Researcher: The target is a COQ10 START domain-containing protein (coenzyme Q-binding) from flowering plants: MSLIQKGGGASALQDKEPESTETLSGDGVCIEIKRIGRNFRKIRSKVGIDASLDTVWNIMTDYEKLADIIPGLVVSKLVEKKGNSARLYQIAQQNLPLGLKFNAKVVLDCYEKDLEISPFGKKRDIEFKMVEGDFQCFEGKWSIEQLNGGQCKDSEASFDQNFQTSLSYAVDVKPKLWLPVHLIEGRICREIKTNLTSIGEEAKKVFGTLRSL

The starting binder is a nanobody: QVQLVESGGGSVQAGGSLRLSCAASGQTFRINAMGWFRQAPGKEREGVAALRTFNGSTYYADSVKGRFTVSLDNAKNTVYLQMNSLKPEDTALYYCAALTSFDETSLSSDSYNYWGQGTQVTVSA

Computed backbone of the complex, before any changes:
């Protein structure tokens, strides 16, 4: 839970279009928050994962099991799937003090992009956009990137420990109601850290099991 | 946390070559691009070259294009700057930098989050 505060370097006269950037690091997760005006946020985050790209991809595209893996996601239903397009109905729940609960509901269109291969590794994205739900704007992407980190000799352990896999989550979000979003940003960051960590731990567990078969 | 350590600086005559190295350690998965910057005494720091780690896309300042080449060895987490046809104007303290934000790769120093301590390059006439 480290907080790195970064103000823009602009003069006071140049701050009529408020934009600021804050970077947070904790629990192996890096989060960048860009504040655009009063209620618009561009949030980018990244975590390193001890699993192959294919393992993470299979977890992220098993849409109805995501609610079992992501702690704040209480509903994840596949409404329709057609080729590389999927429509999901999701409910994210936040627990408040005294046992109160708050739900955010979204219908997302997800688009599974093709595997990109380069001399340095491979990458695969899932783009998403809310078509209906509790936000004015909610769209972004998941990005899985596996970099070639070195050679793995077959005389070593059953796991290949030289690749570097990362999972990135990018979201552009604007709530329907005007809220002082600086008051809820800490909760958003905590949820992102928890979600990325949970996906990483599940991927590590699945990847370890597959290698031992 | 990302740490960067440069090496390979030194003195060379005009027309010569040097290769700089920058080894990255720590949370290297955070690195989206690596860049080289330089600062001569009394001048502002300027971008020299950058490379985006996934696809190998390269970016060069006009003053070095065709003479300098940036490259990456992912196995060693090391970026290189091959500097050919060196001129006295290339004399500067050269810095390695890592871009860990989610911005597009640029030659603007404001975009880079982690910096090495620098290595001196001196080119004599």
């Amino acid at each position: 839970m480290s907080l790195i505060q970064k103000g823009g370097g602009a003069s006071a006269l140049q701050d009529k279009e408020p934009e600021s950037t804050e970077t947070l690091s904790g629990d192996g997760v890096c989060i960048e928050i860009k504040r655009i005006g009063r209620n618009f946020r561009k949030i980018r985050s990244k975590v390193g994962i001890d699993a192959s790209l294919d393992t993470v991809w299979n977890i992220m595209t098993d849409y109805e099991k995501l609610a079992d893996i992501i702690p704040g996601l209480v509903v994840s239903k596949l409404v329709e799937k057609k080729g590389n397009s999927a429509r999901l109905y999701q409910i994210a729940q936040q627990n408040l003090p005294l046992g109160l609960k708050f739900n955010a509901k979204v219908v997302l269109d997800c688009y599974e992009k093709d595997l990109e291969i380069s001399p340095f590794g491979k990458k695969r994205d899932i783009e998403f956009k809310m078509v209906e739900g509790d936000f004015q704007c909610f769209e972004g992407k998941w990005s899985i990137e596996q970099l070639n980190g070195g050679q793995c000799k077959d005389s070593e352990a059953s796991f290949d420990q030289n690749f570097q896999t990362s999972l990135s989550y990018a979201v552009d979000v604007k709530p329907k109601l005007w809220l002082p979003v600086h008051l809820i940003e800490g909760r958003i960051c905590r949820e992102i850290k928890t979600n990325l960590t949970s996906i990483g731990e599940e991927a590590k567990k699945v990847f370890g099991t597959l290698r031992s078969l | 946390q990302v740490q960067l350590v440069e090496s390979g600086g030194g003195s060379v005559q005009a027309g010569g070559s040097l290769r700089l190295s920058c080894a990255a350690s720590g949370q290297t998965f955070r690195i989206n691009a690596m860049g080289w910057f330089r600062q001569a005494p009394g001048k502002e720091r300027e971008g020299v070259a950058a490379l985006r780690t996934f696809n190998g896309s390269t970016y060069y300042a006009d003053s070095v294009k065709g003479r300098f080449t940036v490259s990456l060895d992912n196995a060693k987490n090391t970026v290189y700057l091959q500097m050919n046809s060196l001129k006295p104007e290339d004399t500067a303290l050269y810095y390695c930098a890592a871009l860990t934000s989610f911005d597009e790769t640029s030659l603007s120093s404001d975009s880079y989050n982690y910096w090495g301590q620098g290595t001196q390059v001196t080119v004599s006439a």

Where does it sit?

Modeller: Mostly against the target's strands. Numbering runs sequentially along each chain, with no antibody scheme. The binder's CDR1 lies by target C30, K46 to G48 and Q164, its CDR2 by S118 to K123 and E145, and its CDR3 by E32, K34 and R44 to K46. Every structure and outcome here is a computed best guess, not a measurement.

Researcher: Is binding preserved, improved or reduced following F to E at position 102?

Modeller: Reduced, the prediction says. The binder's F102, in CDR3, rests against target E32, R44, S45 and K46, and with glutamate the candidate has no reliable placement. Those charged neighbours probably offer their hydrocarbon stems as a surface for something nonpolar.

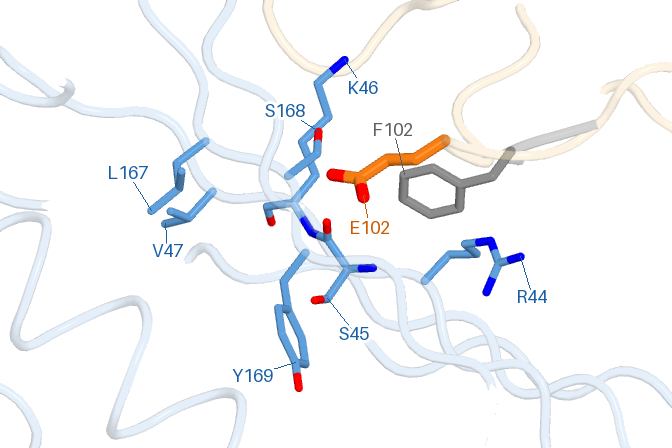
F to E at position 102, laid onto the earlier pose near target R44, S45 and K46, with the old side chain gray, the new one orange and target residues blue. Throughout, dashed lines are the polar contacts of just the one model drawn; the discussion ignores those that don't recur across predictions.

Researcher: Can a candidate with F to W at position 29 out-bind the starting design?

Modeller: Yes, it is predicted to, and it becomes the incumbent. In CDR1, F29 lies on target K46, V47 and G48, with a backbone hydrogen bond to K46. W29 keeps all that and also reaches target G28. Glycines leave the target's backbone exposed, which plausibly suits a broader flat ring.

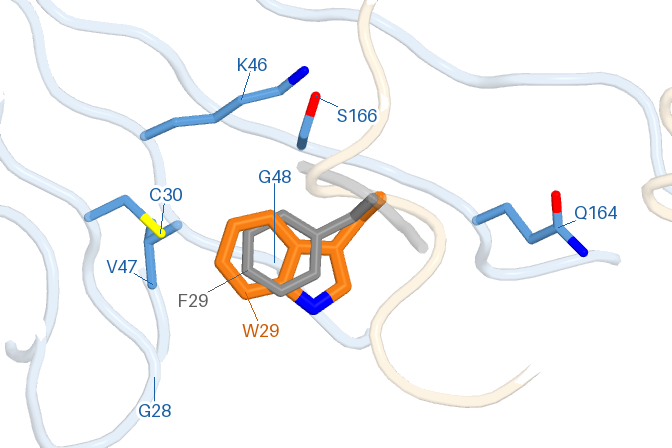
F to W at position 29, with target G28, K46, V47 and G48.

Researcher: Is binding preserved with R to F at position 30?

Modeller: No, predicted binding drops sharply. The binder's R30, in CDR1, leans on target C30, while the phenylalanine candidate finds no convincing pose. Arginine's flexibility or charge may matter, but that contact doesn't explain so large a loss.

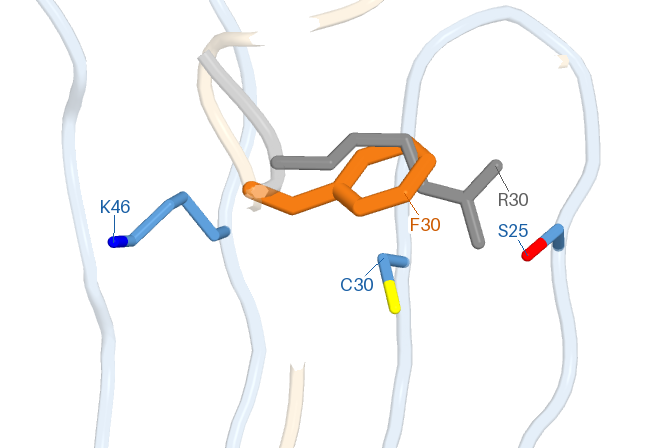
R to F at position 30, with target S25, C30 and K46.

Researcher: Does T to A at position 28 reduce affinity?

Modeller: No, predicted affinity stays about level, so T28 remains. This CDR1 threonine hydrogen bonds to target Q164 in the starting design but has no consistent contact in the incumbent. Alanine only grazes Q164, while the backbone of binder W29 gains a hydrogen bond to it. The hydroxyl seems dispensable.

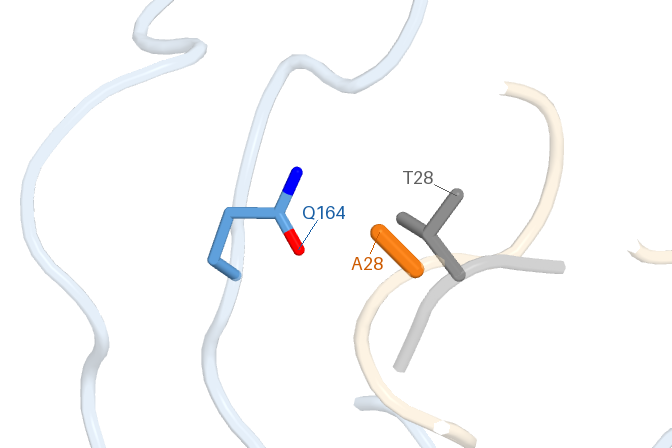
T to A at position 28, beside target Q164.

Researcher: Weaker or stronger: the binder with N to F at position 32?

Modeller: Much weaker, as modelled. The binder's N32, in CDR1, hydrogen bonds to target K46, and with phenylalanine no dependable pose emerges. The ring cannot replace that bond, and it may crowd a lysine that binder W29 and F102 also lie against.

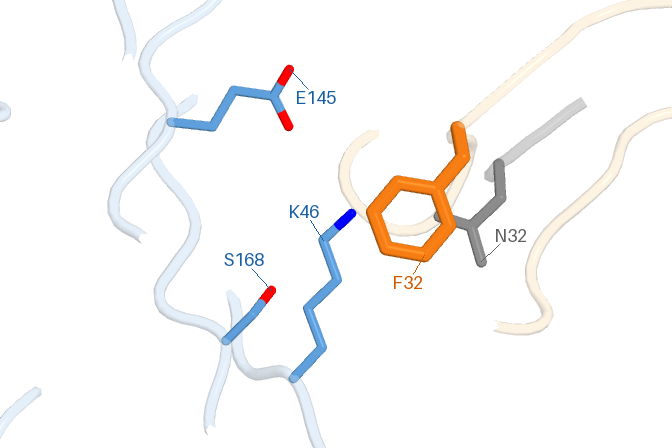
N to F at position 32, with target K46, E145 and S168.

Researcher: Is F to D at position 54 favourable for binding?

Modeller: No, it is predicted to be unfavourable. F54, in CDR2, covers target G121, K122, K123 and E145, and its backbone hydrogen bonds to S118. With aspartate the placement becomes uncertain. The nearby lysines might seem to invite an acid, but lost ring surface probably counts for more.

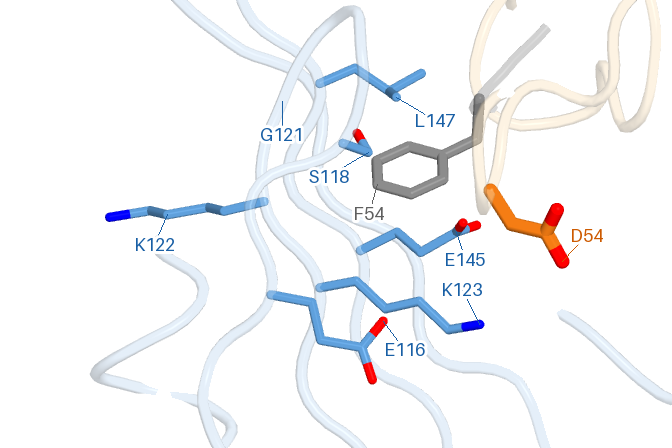
F to D at position 54, with target S118, G121, K122, K123 and E145.

Researcher: What happens to binding following D to Y at position 103?

Modeller: It is about preserved in the prediction, so the incumbent keeps D103. This CDR3 aspartate forms a salt bridge with target K34 but sits near the like charge of target E32. Tyrosine instead lies against K34 and hydrogen bonds to the backbone of target K42, while binder S101 and the F102 backbone gain hydrogen bonds to E32. These gains may simply offset the lost salt bridge.

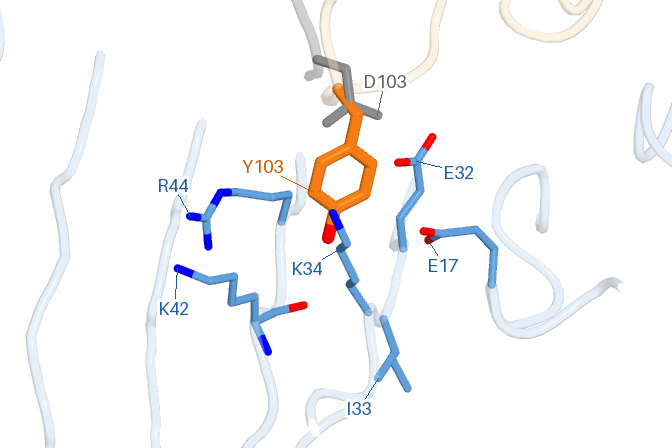
D to Y at position 103, the old binder laid onto the new pose, with target E32, K34 and K42.

Researcher: Can F to Y at position 102 beat the incumbent?

Modeller: No, it is predicted to fall far short. Only a hydroxyl is added, yet the fit against target E32 and R44 to K46 gives way to no trustworthy pose. I infer that the spot has little room for extra length or a polar tip.

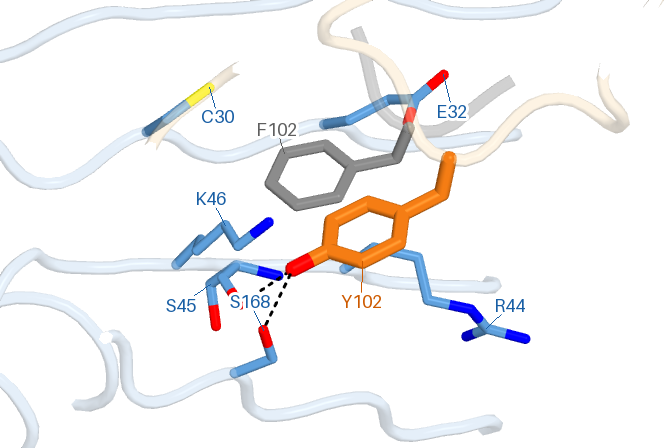
F to Y at position 102, with target E32, R44, S45 and K46.

Researcher: Does binding hold up with Q to T at position 27?

Modeller: Yes, it is essentially preserved in the model, and the incumbent stands. Q27, in CDR1, just brushes target G28, and threonine makes no lasting contact. There is apparently little to lose at this edge.

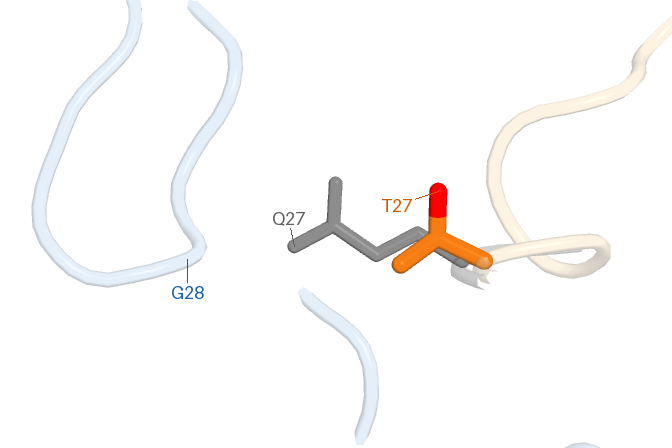
Q to T at position 27, near target G28.

Researcher: Does F to L at position 102 reduce affinity?

Modeller: No, it raises predicted affinity, and this candidate is the new incumbent. Leucine keeps the ring's contacts with target E32, R44, S45 and K46, adds target C30, and makes a backbone hydrogen bond to E32. Binder F54 also comes to rest against target S118. A smaller side chain that is still nonpolar may let CDR3 settle closer to the strands.

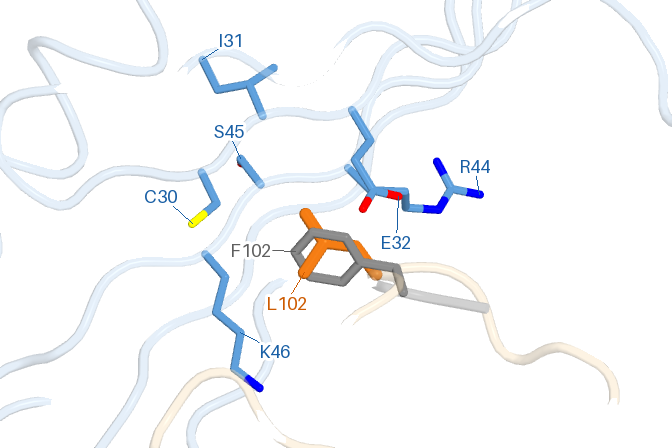
F to L at position 102, with target C30, E32, R44, S45 and K46.

Researcher: Weaker or stronger with F to T at position 54?

Modeller: Far weaker, by prediction. The incumbent's F54 spans target E116, S118, G121 to K123 and E145, and the threonine candidate cannot be placed with confidence. Threonine is uncharged, so aspartate's charge is unlikely to be the whole problem here. Both are probably too short to cover the patch.

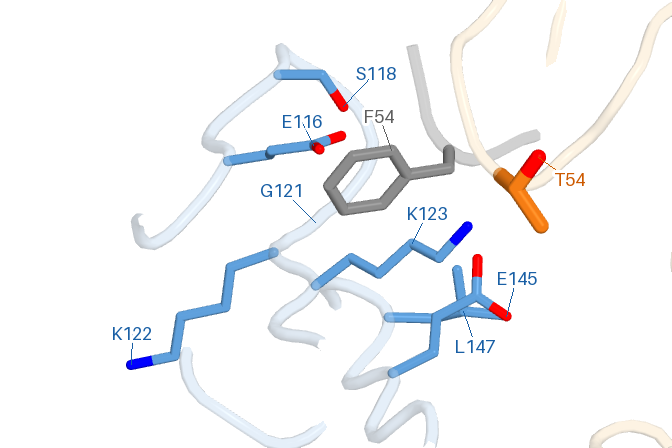
F to T at position 54, with target E116, S118, G121 to K123 and E145.

Researcher: Is L to I at position 102 a favourable edit?

Modeller: It is neutral in the prediction, so L102 stays. Isoleucine retains the backbone hydrogen bond to target E32 and the packing on E32 and R44 to K46, but not on target C30. The pose shifts, and binder N74 loses a hydrogen bond to the backbone of target F120. Nonpolar character at this size seems to matter more than branching.

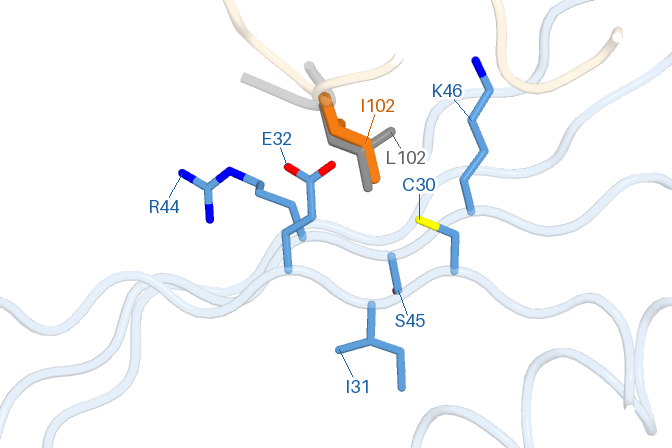
L to I at position 102, with target C30, E32, R44, S45 and K46.

Researcher: Is binding preserved, improved or reduced following F to A at position 54?

Modeller: Greatly reduced, as computed. The ring's spread over target E116, S118, G121 to K123 and E145 is gone, and no credible pose remains. Alanine is nonpolar and has the same backbone to offer S118, which again points to the ring's large surface as what counts.

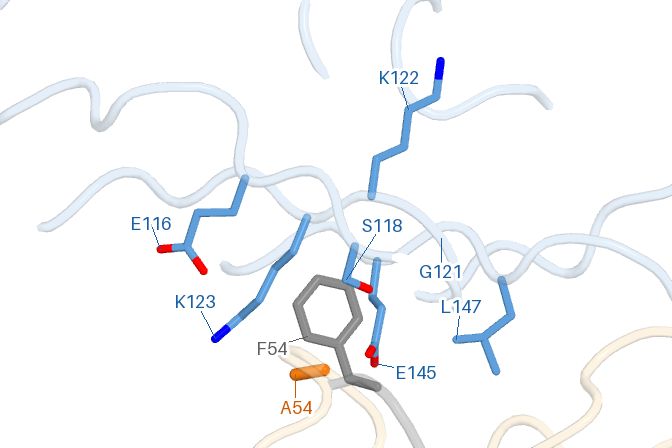
F to A at position 54, with target E116, S118, G121 to K123 and E145.

Researcher: Can W to N at position 29 out-bind the incumbent?

Modeller: No, its predicted binding is far poorer. W29 covers target G28 and K46 to G48, whereas asparagine leaves the binder without a settled pose. A small polar amide presumably cannot stand in for a ring, consistent with tryptophan outdoing phenylalanine.

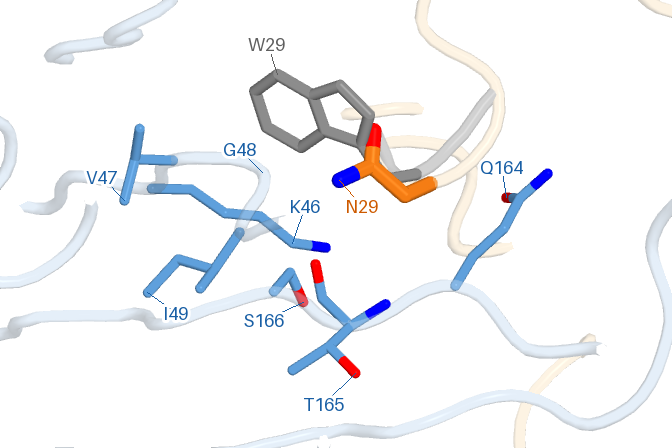
W to N at position 29, laid onto the earlier pose, with target K46, V47, G48 and Q164.

Researcher: Is binding preserved with D to T at position 110?

Modeller: Yes, predicted binding is much the same, and the edit is not kept. Neither side chain at this CDR3 position touches the target consistently. The pose shifts, which the contacts don't explain.

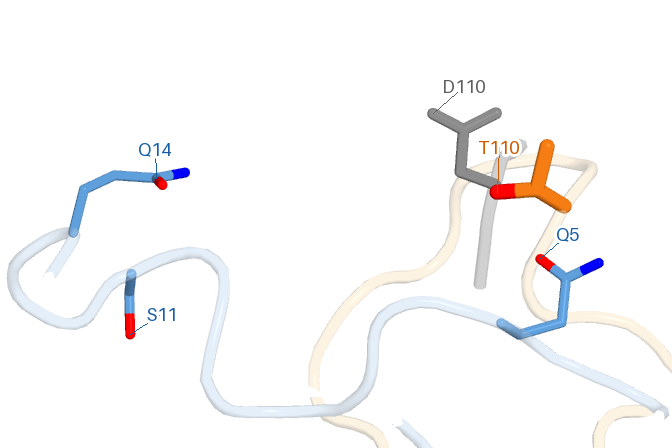
D to T at position 110, with target Q5, S11 and Q14.

Researcher: Does L to E at position 102 lower affinity?

Modeller: Yes, it lowers predicted affinity steeply. Glutamate lies against target R44 alone, giving up leucine's contacts with target C30, E32, S45 and K46, including the backbone hydrogen bond. Binder R30 gains a salt bridge with target E22, which evidently doesn't compensate. Repulsion from target E32 may add to the cost of losing a nonpolar side chain.

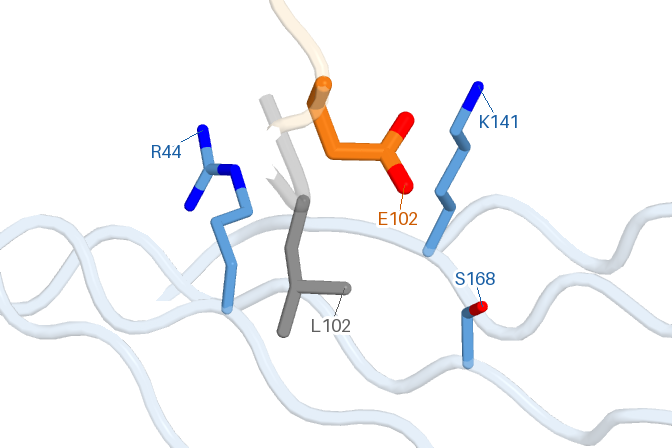
L to E at position 102, the old binder laid onto the new pose, with target R44, K141 and S168.

Researcher: Weaker or stronger: the binder with S to H at position 101?

Modeller: Stronger in the prediction, making it the incumbent. S101, in CDR3, hardly reaches target E32, while histidine hydrogen bonds to it. Binder D103 now lies against target R44, though binder N74 loses its bond to the backbone of target F120. Histidine's longer reach probably puts a donor where the carboxylate can use it.

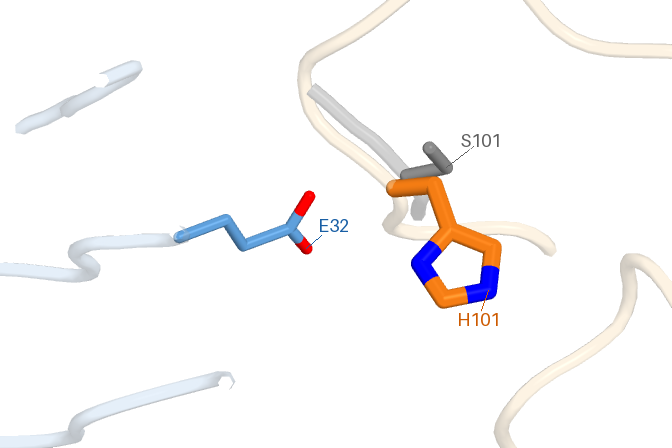
S to H at position 101, beside target E32.

Researcher: Which design is best overall?

Modeller: The one carrying F to W at position 29, F to L at position 102 and S to H at position 101. It is predicted to bind far better than the start, though its modelled interface is only moderately confident.

Its sequence is: QVQLVESGGGSVQAGGSLRLSCAASGQTWRINAMGWFRQAPGKEREGVAALRTFNGSTYYADSVKGRFTVSLDNAKNTVYLQMNSLKPEDTALYYCAALTHLDETSLSSDSYNYWGQGTQVTVSA

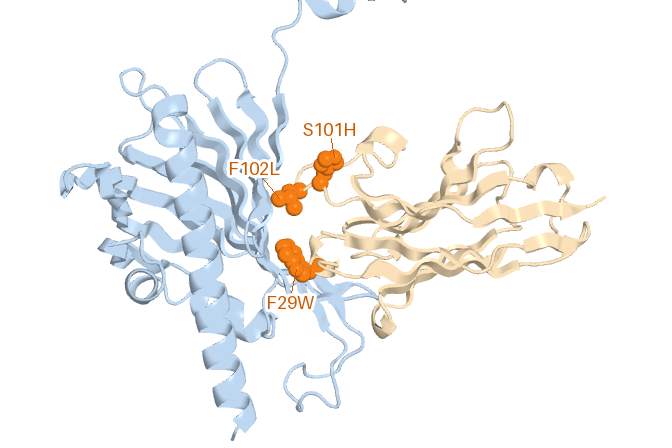
The whole final complex, with the target pale blue, the binder pale orange and the side chains that differ from the start as orange spheres.

Researcher: What does this target want from a binder?

Modeller: The predictions favor nonpolar cover at binder positions 29, 54 and 102, each sized to its patch. Position 29 does best with a broad ring, tryptophan, over target G28, C30 and K46 to G48. Position 54 favors keeping phenylalanine across target E116, S118, G121 to K123, E145 and L147. Position 102 prefers leucine or isoleucine against target E32 and R44 to K46.

Around these, they favor polar partners: binder H101 for target E32 and binder N32 for target K46, with R30 retained. In the final model, binder D103 forms a salt bridge with target R44, and T28 hydrogen bonds to target Q164, though these positions, like 27 and 110, tolerate the one substitution tried at each. The framework's L72 and N77 meet target F120 and Q164 respectively, but are untested.

The edits to avoid, by prediction, are small side chains at 29 or 54, phenylalanine at 30 or 32, and tyrosine or glutamate at 102. Even beside the target's lysines and arginine, an acid is a poor substitute for well-fitted nonpolar packing.